User: My target is an HTH lysR-type domain-containing protein from Pseudomonadota: MDKVAALRAFVAVAEAGGFSSAARRLEMAASSVVRSVDSLEESLGTVLFNRTTRQVTLSEAGATYYSRTKKLLEDLADADDLDRAQAT
My starting antibody Fv is: VH: EVQLVESGGGLVQPGGSLRLSCAASGFNFSGHDMNWVRQAPGKGLEWVSYIDSVLRVIYYADSVKGRFTISRDNAKNSLYLQMNSLRAEDTAVYYCARESTVSPDSKLYLLFDYWGQGTLVTVSS VL: DIVMTQSPLSLPVTPGEPASISCRSSQSLLNEFGNSALDWYLQKPGQSPQLLIYLVSNRFSGVPDRFSGSGSGTDFTLKISRVEAEDVGVYYCMQSLEQKTFGQGTRLEIK

This is the structural model for those sequences.
Amino acid sequence: MDKVAALRAFVAVAEAGGFSSAARRLEMAASSVVRSVDSLEESLGTVLFNRTTRQVTLSEAGATYYSRTKKLLEDLADADDLDRAQAT
Amino acid sequence: EVQLVESGGGLVQPGGSLRLSCAASGFNFSGHDMNWVRQAPGKGLEWVSYIDSVLRVIYYADSVKGRFTISRDNAKNSLYLQMNSLRAEDTAVYYCARESTVSPDSKLYLLFDYWGQGTLVTVSS
Amino acid sequence: DIVMTQSPLSLPVTPGEPASISCRSSQSLLNEFGNSALDWYLQKPGQSPQLLIYLVSNRFSGVPDRFSGSGSGTDFTLKISRVEAEDVGVYYCMQSLEQKTFGQGTRLEIK
Repeated sequence: MDKVAALRAFVAVAEAGGFSSAARRLEMAASSVVRSVDSLEESLGTVLFNRTTRQVTLSEAGATYYSRTKKLLEDLADADDLDRAQAT
Repeated sequence: EVQLVESGGGLVQPGGSLRLSCAASGFNFSGHDMNWVRQAPGKGLEWVSYIDSVLRVIYYADSVKGRFTISRDNAKNSLYLQMNSLRAEDTAVYYCARESTVSPDSKLYLLFDYWGQGTLVTVSS
Repeated sequence: DIVMTQSPLSLPVTPGEPASISCRSSQSLLNEFGNSALDWYLQKPGQSPQLLIYLVSNRFSGVPDRFSGSGSGTDFTLKISRVEAEDVGVYYCMQSLEQKTFGQGTRLEIK
């Protein structure tokens, strides 16, 4: 499992309010977004989304994980931005 | 307190370029998705561009695609809009707007909670 | 693009009377979380837009309870139970299901 890609998919689903919307936002196939989130939930041993035939909602664990993983992805993006270290 | 201050507007000839800046303060800028929205004189609001905070996702309205480039510098708490090949119809006040997360009844949602005061771009010969 | 259509475009109102603004989308705004991604903004004269209502019916912090929103799917309504002078401005609906699009605006004026 590509953990960073799975975290990005999870954050996108949470923010866009759905798997289809996240897929469009990430320019990925919807099945790939679903598989990435499924793999993440399996790896963690917990559900991040409560899924019914009509609705998807963020679980309590999912809400906590969203806050923590959003921060992790922010820090990763900051680490990747080497150009600002040269501005001073 | 949350502040967004746009700058860089002015008068430019058609075909010219301008770079807008939006300086953010009073919040964790790097954790928020950002947008540019414009308003032509006497007209309604038009969304222009979106940049995600962490997912490396960027969108443009069709009317500006290929001519405008949105970017951000999280270390400087700044959002930018590089506008090239400007046209008369790009004349507008340009606002930066912050997206924030709310969770009514445990349902995550993103909304525009703060807007800057805008900067005027005039494209005229 | 999802087209947002407001009516009326001009709304003169006597102070103390109710006002109602309609917004219709060209397709359903319902997301997979069961929310309709429809927000309302007010732009007072000379000011930047400000958020009033999000997710159809939730008042943003500091918004008076005389403002209420309703609707589902493609048809949405903003109501002001008693219009006050400070409510003058242009009201916009916006969808955020896809790339954001605004309605044309409804200008509310005191007559």
Where does it sit?

Advisor: The structures and outcomes here are all computed, not measured. Numbering is sequential along each chain; antibody residues carry HC (heavy chain) or LC (light chain), and the rest are the target's. The heavy chain meets the helices bearing Arg8, Glu15, Arg25 and Glu74. The light chain reaches the Gly17 loop, Phe49, Val56 and Arg24.

User: Before I order HC Asn28Tyr with LC Phe33Tyr, does the pair hurt binding?

Advisor: Yes, predicted binding suffers badly. HC Asn28 hydrogen-bonds to Glu74, while LC Phe33 nestles against Ala14, Gly17, Phe49 and Val56. The mutant cannot be placed reliably, so its contacts are unknown. A hydroxyl may suit that greasy patch poorly, but either edit could be responsible.

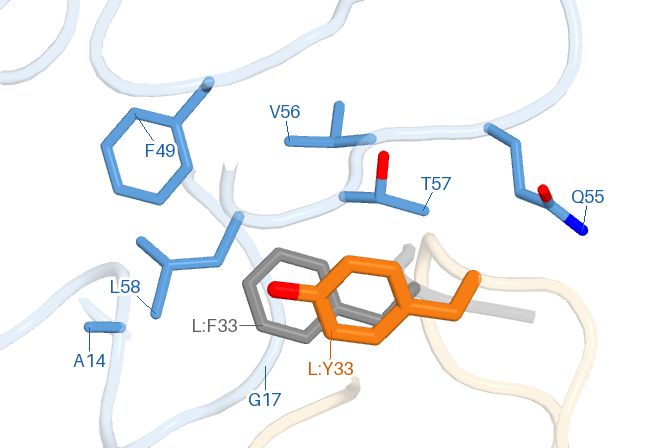
LC Phe33Tyr overlaid on the earlier pose near Phe49 and Val56, with the old side chain gray, the new one orange and target residues blue. Here and below, any dashes link polar atoms that lie close in one sampled model; a bond that most other predictions lack is treated as absent in the text.

User: Estimate whether LC Phe33Asp alone improves, impairs or maintains binding.

Advisor: It likely impairs it. No dependable pose emerges. Aspartate presumably cannot replace the ring's hydrophobic contact with Phe49 and Val56, and burying its charge would be costly.

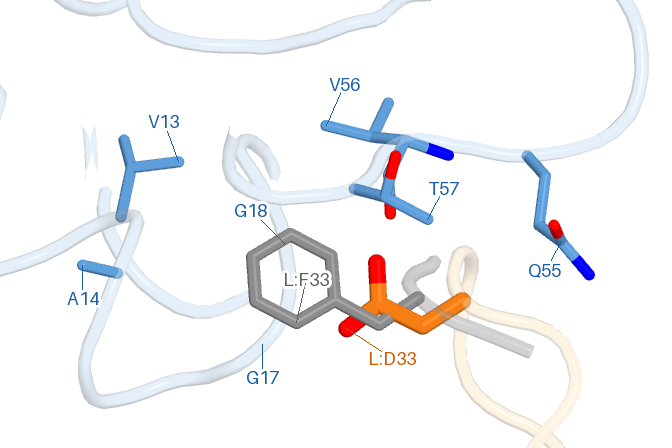
LC Phe33Asp overlaid on the earlier pose near Ala14, Gly17 and Val56.

User: I'm thinking about HC Leu55Gly with LC Glu98Asp. Worth it?

Advisor: Probably not; binding is predicted to fall sharply. HC Leu55 rests against Arg8, Val11, Ala12 and Leu26, and LC Glu98 forms a salt bridge with Arg24. The mutant's placement is uncertain. Glycine removes the hydrophobic side chain and aspartate shortens the acid's reach, so both could contribute.

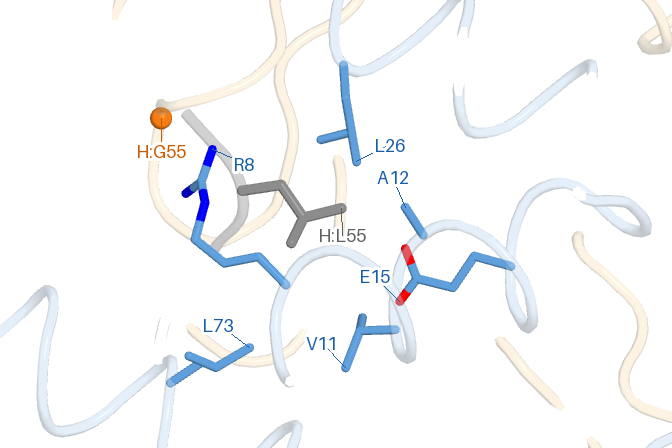
HC Leu55Gly overlaid on the earlier pose near Arg8, Val11, Ala12 and Leu26.

User: Is LC Asn31Arg expected to keep, gain or lose binding?

Advisor: It is likely to gain a great deal. The asparagine simply lies against Gly17. Arginine keeps that contact, adds Ala16 and hydrogen-bonds to the Glu15 backbone, plausibly because its long, positive side chain suits the carbonyls at this helix end. HC Ser106 and HC Lys107 also engage the Gln55–Leu58 stretch, though HC Tyr59 eases off Arg25. This mutant becomes the current lead.

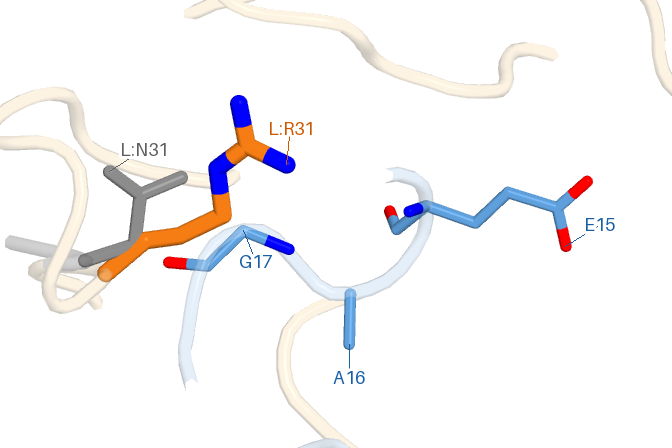
LC Asn31Arg beside Glu15, Ala16 and Gly17.

User: Assess whether HC Gly31Ser with HC Tyr59Arg gains or loses affinity.

Advisor: It is likely to lose much affinity. In the current lead, HC Gly31 grazes Lys70 and Glu74, and HC Tyr59 skims Arg24 and Arg25. The mutant has no trustworthy pose. Another arginine near those positive charges may be repelled, though the serine could also be at fault.

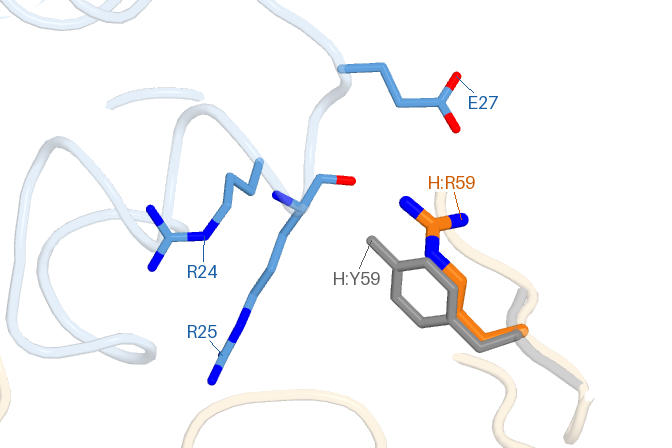
HC Tyr59Arg overlaid on the earlier pose near Arg24 and Arg25.

User: Would HC Ser30Arg with HC Phe112Met hurt binding?

Advisor: No, it is predicted to help. The serine hydrogen-bonds to Glu74, whereas arginine forms salt bridges with Glu74, Asp75 and Asp78, despite nearby Lys71. HC position 112 has no lasting target contact either way, and some contacts with Thr57 and Leu58 drop out. Charge pairing is the likelier explanation, though untested alone. Both edits enter the current lead.

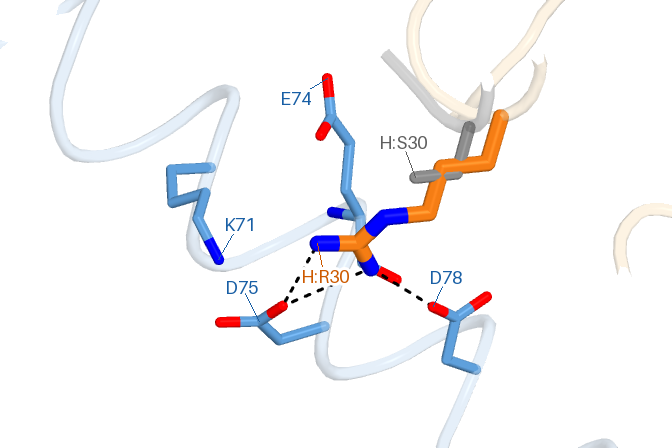
HC Ser30Arg beside Lys71, Glu74, Asp75 and Asp78.

User: What's your estimate for HC Arg56Leu with LC Gly34Ala?

Advisor: It likely impairs binding. HC position 56 only brushes Arg8 with either side chain, and the alanine makes closer contact with Gln55 than glycine does. These contacts don't explain the decline.

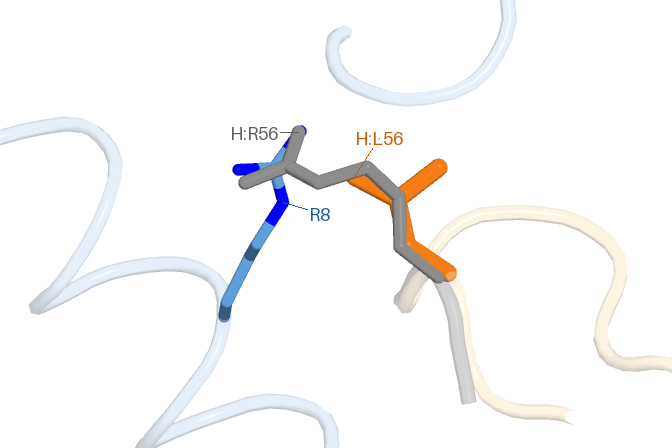
HC Arg56Leu beside Arg8.

User: Is HC Leu110Arg with LC Ser96Ile worth trying?

Advisor: Probably not; weaker binding is predicted. Like the leucine, the arginine lies against Glu15, but it brings positive charge close to Arg25, which may repel it. The isoleucine also gives up the serine's faint contact with Arg25.

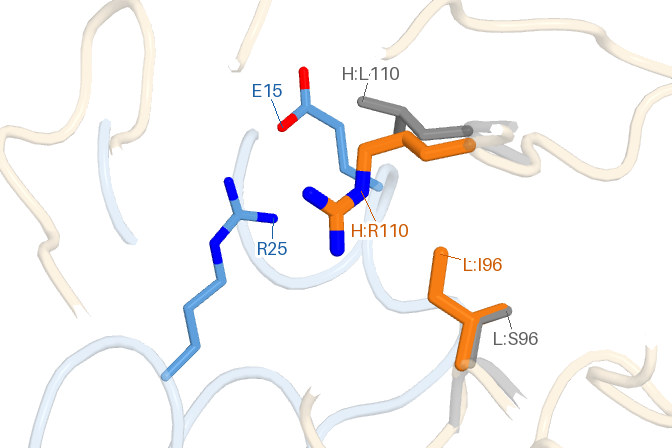
HC Leu110Arg and LC Ser96Ile with Glu15 and Arg25.

User: Should HC Arg30Ser with HC Gly31Ala keep, gain or lose binding?

Advisor: It is likely to lose heavily. Serine trades the salt bridges to Glu74, Asp75 and Asp78 for hydrogen bonding to Glu74. Alanine, like glycine, hardly reaches Lys70 or Glu74. This supports the value of HC Arg30, although the added methyl may have its own cost.

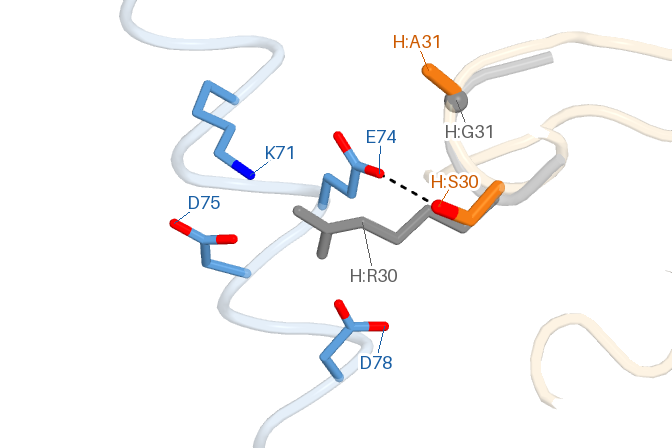
HC Arg30Ser and HC Gly31Ala with Lys71, Glu74, Asp75 and Asp78.

User: Assess affinity for HC Leu108Phe with LC Arg31His.

Advisor: A large loss is likely. Phenylalanine keeps the leucine's contacts with Ala14, Glu15 and Tyr66 and adds Leu58. Histidine only grazes Gly17, where arginine sits snugly, and LC Glu32 loses its backbone hydrogen bond to Gly17. A loosened grip on that loop may be the cause, but the bulkier phenylalanine cannot be excluded.

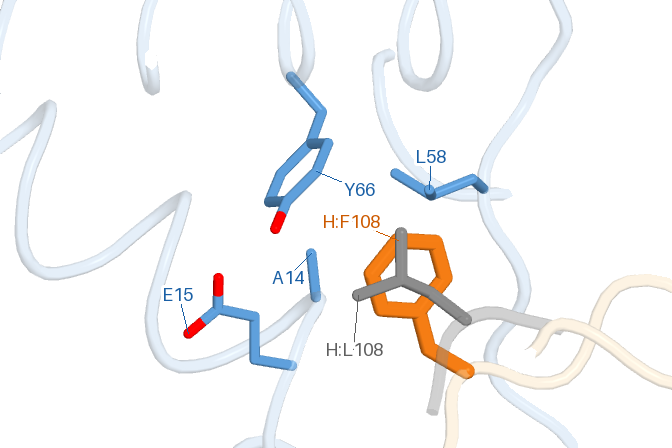
HC Leu108Phe beside Ala14, Glu15, Leu58 and Tyr66.

User: Before I order HC Lys107Arg with LC Ser36Thr, does binding suffer?

Advisor: No, the prediction improves. The lysine makes only glancing contact with Gln55 and Thr57; arginine hydrogen-bonds to Gln55 and lies along Val56 and Thr57. HC Ser106 regains its backbone bond to Leu58, while LC Glu32 loses its bond to Val56. LC position 36 has no steady target contact, so the broader arginine tip probably matters more. The current lead takes both edits.

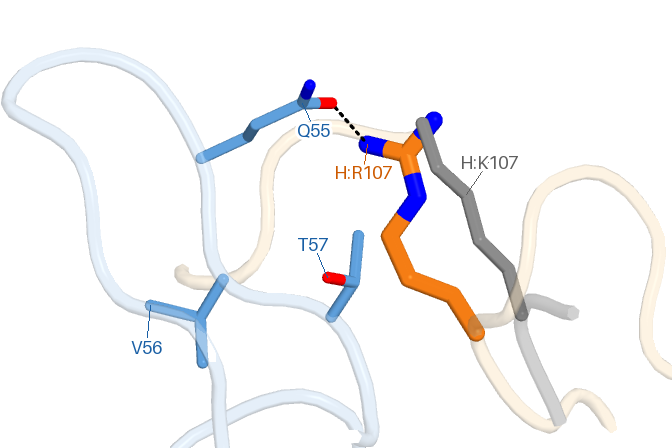
HC Lys107Arg beside Gln55, Val56 and Thr57.

User: Estimate the effect of HC Leu110Arg with LC Arg31Tyr.

Advisor: It likely impairs binding severely. Tyrosine rests on Ser21, giving up the arginine's hydrogen bonds to the Glu15 and Ala16 backbone. HC Arg110 lacks the leucine's contact with Glu15 and again approaches Arg25. Lost bonds and repulsion may both contribute.

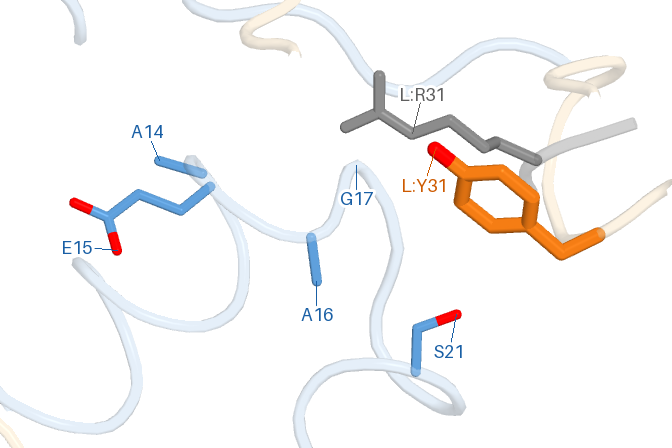
LC Arg31Tyr near Glu15, Ala16, Gly17 and Ser21.

User: What about HC Gly31Tyr with HC Tyr59Ile? Worth it?

Advisor: Probably not; binding is predicted to fall. The new tyrosine leans on Glu74, which glycine scarcely reaches, but neighbouring HC Arg30 no longer fits closely against Asp78. Isoleucine retains little of the old ring's contact with Arg25. Those losses may outweigh the added contact.

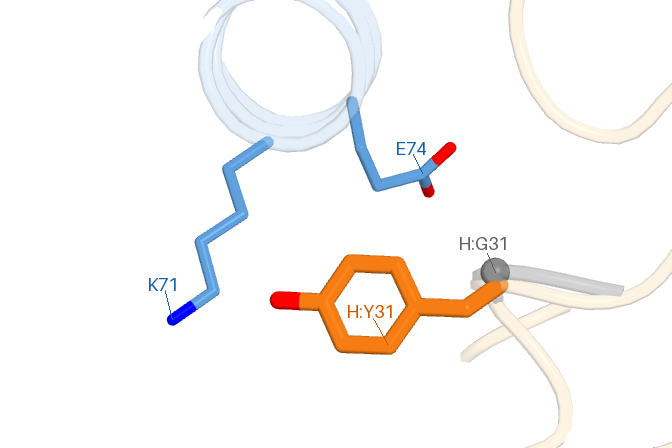
HC Gly31Tyr beside Lys71 and Glu74.

User: Is HC Thr101Val with LC Arg31Asn expected to keep, gain or lose binding?

Advisor: It is likely to lose substantially. Valine skims Tyr66 just as threonine does. Asparagine returns to Gly17 without bonding to the Glu15 and Ala16 backbone, and some contacts with Val56 and Thr57 disappear. This mirrors the earlier gain from LC Asn31Arg, pointing to the reversion as the main cause.

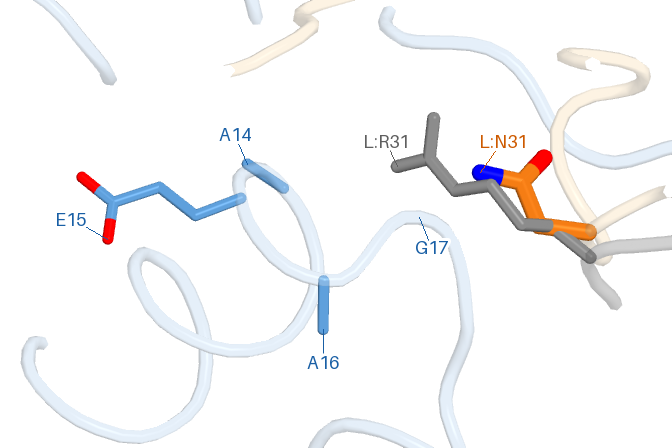
LC Arg31Asn near Glu15, Ala16 and Gly17.

User: Assess whether HC Asp33Leu gains or loses affinity.

Advisor: Likely neither; affinity probably holds. Leucine removes a negative charge near Glu15 but makes no stable target contact, and HC Ser53 loses its hydrogen bond to Lys70. The effects may cancel. The current lead keeps the aspartate.

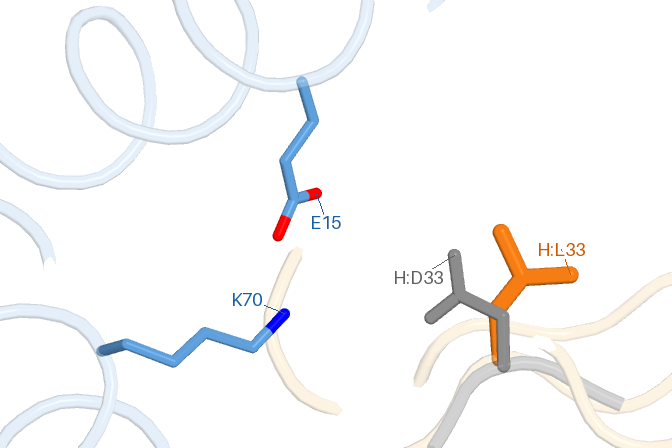
HC Asp33Leu with Glu15 and Lys70.

User: Does HC Val57Tyr with LC Arg31Lys hurt binding?

Advisor: Yes, predicted binding drops steeply. In the current lead, HC Val57 just brushes Arg25 and LC Arg31 bonds to the Glu15 and Ala16 backbone. The mutant's pose is unresolved. Lysine keeps the charge but may not reproduce arginine's hydrogen bonding, or tyrosine may crowd the site.

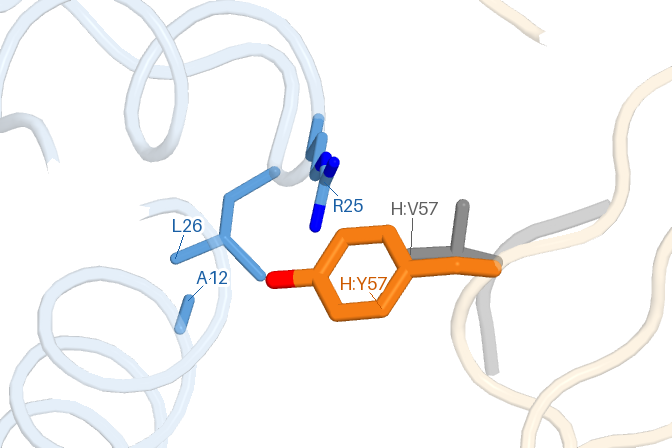
HC Val57Tyr overlaid on the earlier pose near Ala12, Arg25 and Leu26.

User: Does HC Arg30His with LC Ser96Glu improve, impair or maintain binding?

Advisor: It likely impairs it. Histidine touches and hydrogen-bonds to Asp78, but the salt bridges to Glu74, Asp75 and Asp78 vanish. LC position 96 has no persistent target contact before or after. The shorter, mostly neutral histidine is probably a poorer match for the acidic patch.

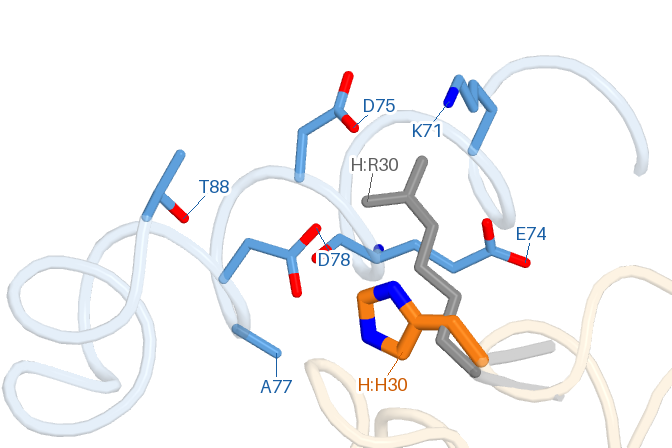
HC Arg30His near Glu74, Asp75 and Asp78.

User: I'm thinking about HC Leu110Asn. Worth it?

Advisor: Not for binding; little change is expected. Asparagine keeps only a trace of the leucine's contact with Glu15, suggesting that this contact contributes little. The current lead keeps the leucine.

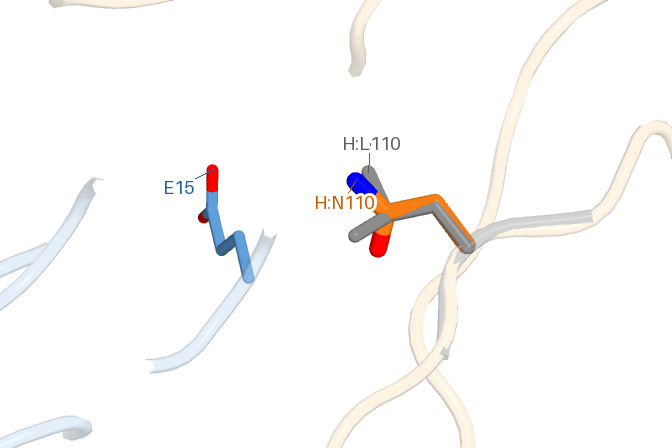
HC Leu110Asn beside Glu15.

User: Which design comes out best overall?

Advisor: The one carrying HC Ser30Arg, HC Lys107Arg, HC Phe112Met, LC Asn31Arg and LC Ser36Thr. It is predicted to bind far better than the start, with a confidently modelled interface. Its sequence is: VH: EVQLVESGGGLVQPGGSLRLSCAASGFNFRGHDMNWVRQAPGKGLEWVSYIDSVLRVIYYADSVKGRFTISRDNAKNSLYLQMNSLRAEDTAVYYCARESTVSPDSRLYLLMDYWGQGTLVTVSS VL: DIVMTQSPLSLPVTPGEPASISCRSSQSLLREFGNTALDWYLQKPGQSPQLLIYLVSNRFSGVPDRFSGSGSGTDFTLKISRVEAEDVGVYYCMQSLEQKTFGQGTRLEIK

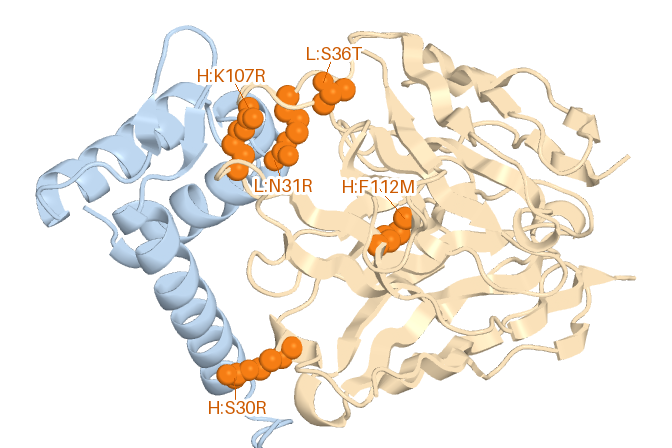
The final complex, with the target pale blue, the binder pale orange and side chains that differ from the start as orange spheres.

User: What does this target want from a binder?

Advisor: The predictions favor arginine at three places. The clearest is LC position 31, bonding to the backbone of Glu15 and Ala16. At HC position 30 it pairs with Glu74, Asp75 and Asp78, and at HC position 107 it follows Gln55, Val56 and Thr57, though both of those edits are tested only alongside others.

They also favor a hydrophobic ring at LC Phe33, against Phe49 and Val56, with LC Glu32 holding the Gly17 loop through backbone bonds. On weaker evidence, keep hydrophobic HC Leu55 by Val11 and Ala12, aromatic HC Tyr59 on Arg25 and acidic LC Glu98 by Arg24.

HC position 33 tolerates leucine and HC position 110 asparagine, with no predicted gain. Avoid aspartate at LC position 33 and replacements for LC Arg31 or HC Arg30. Be wary of enlarging HC Gly31 or adding positive charge near Arg24 and Arg25, since the mutants that do so, always with another edit, are all predicted to bind less well.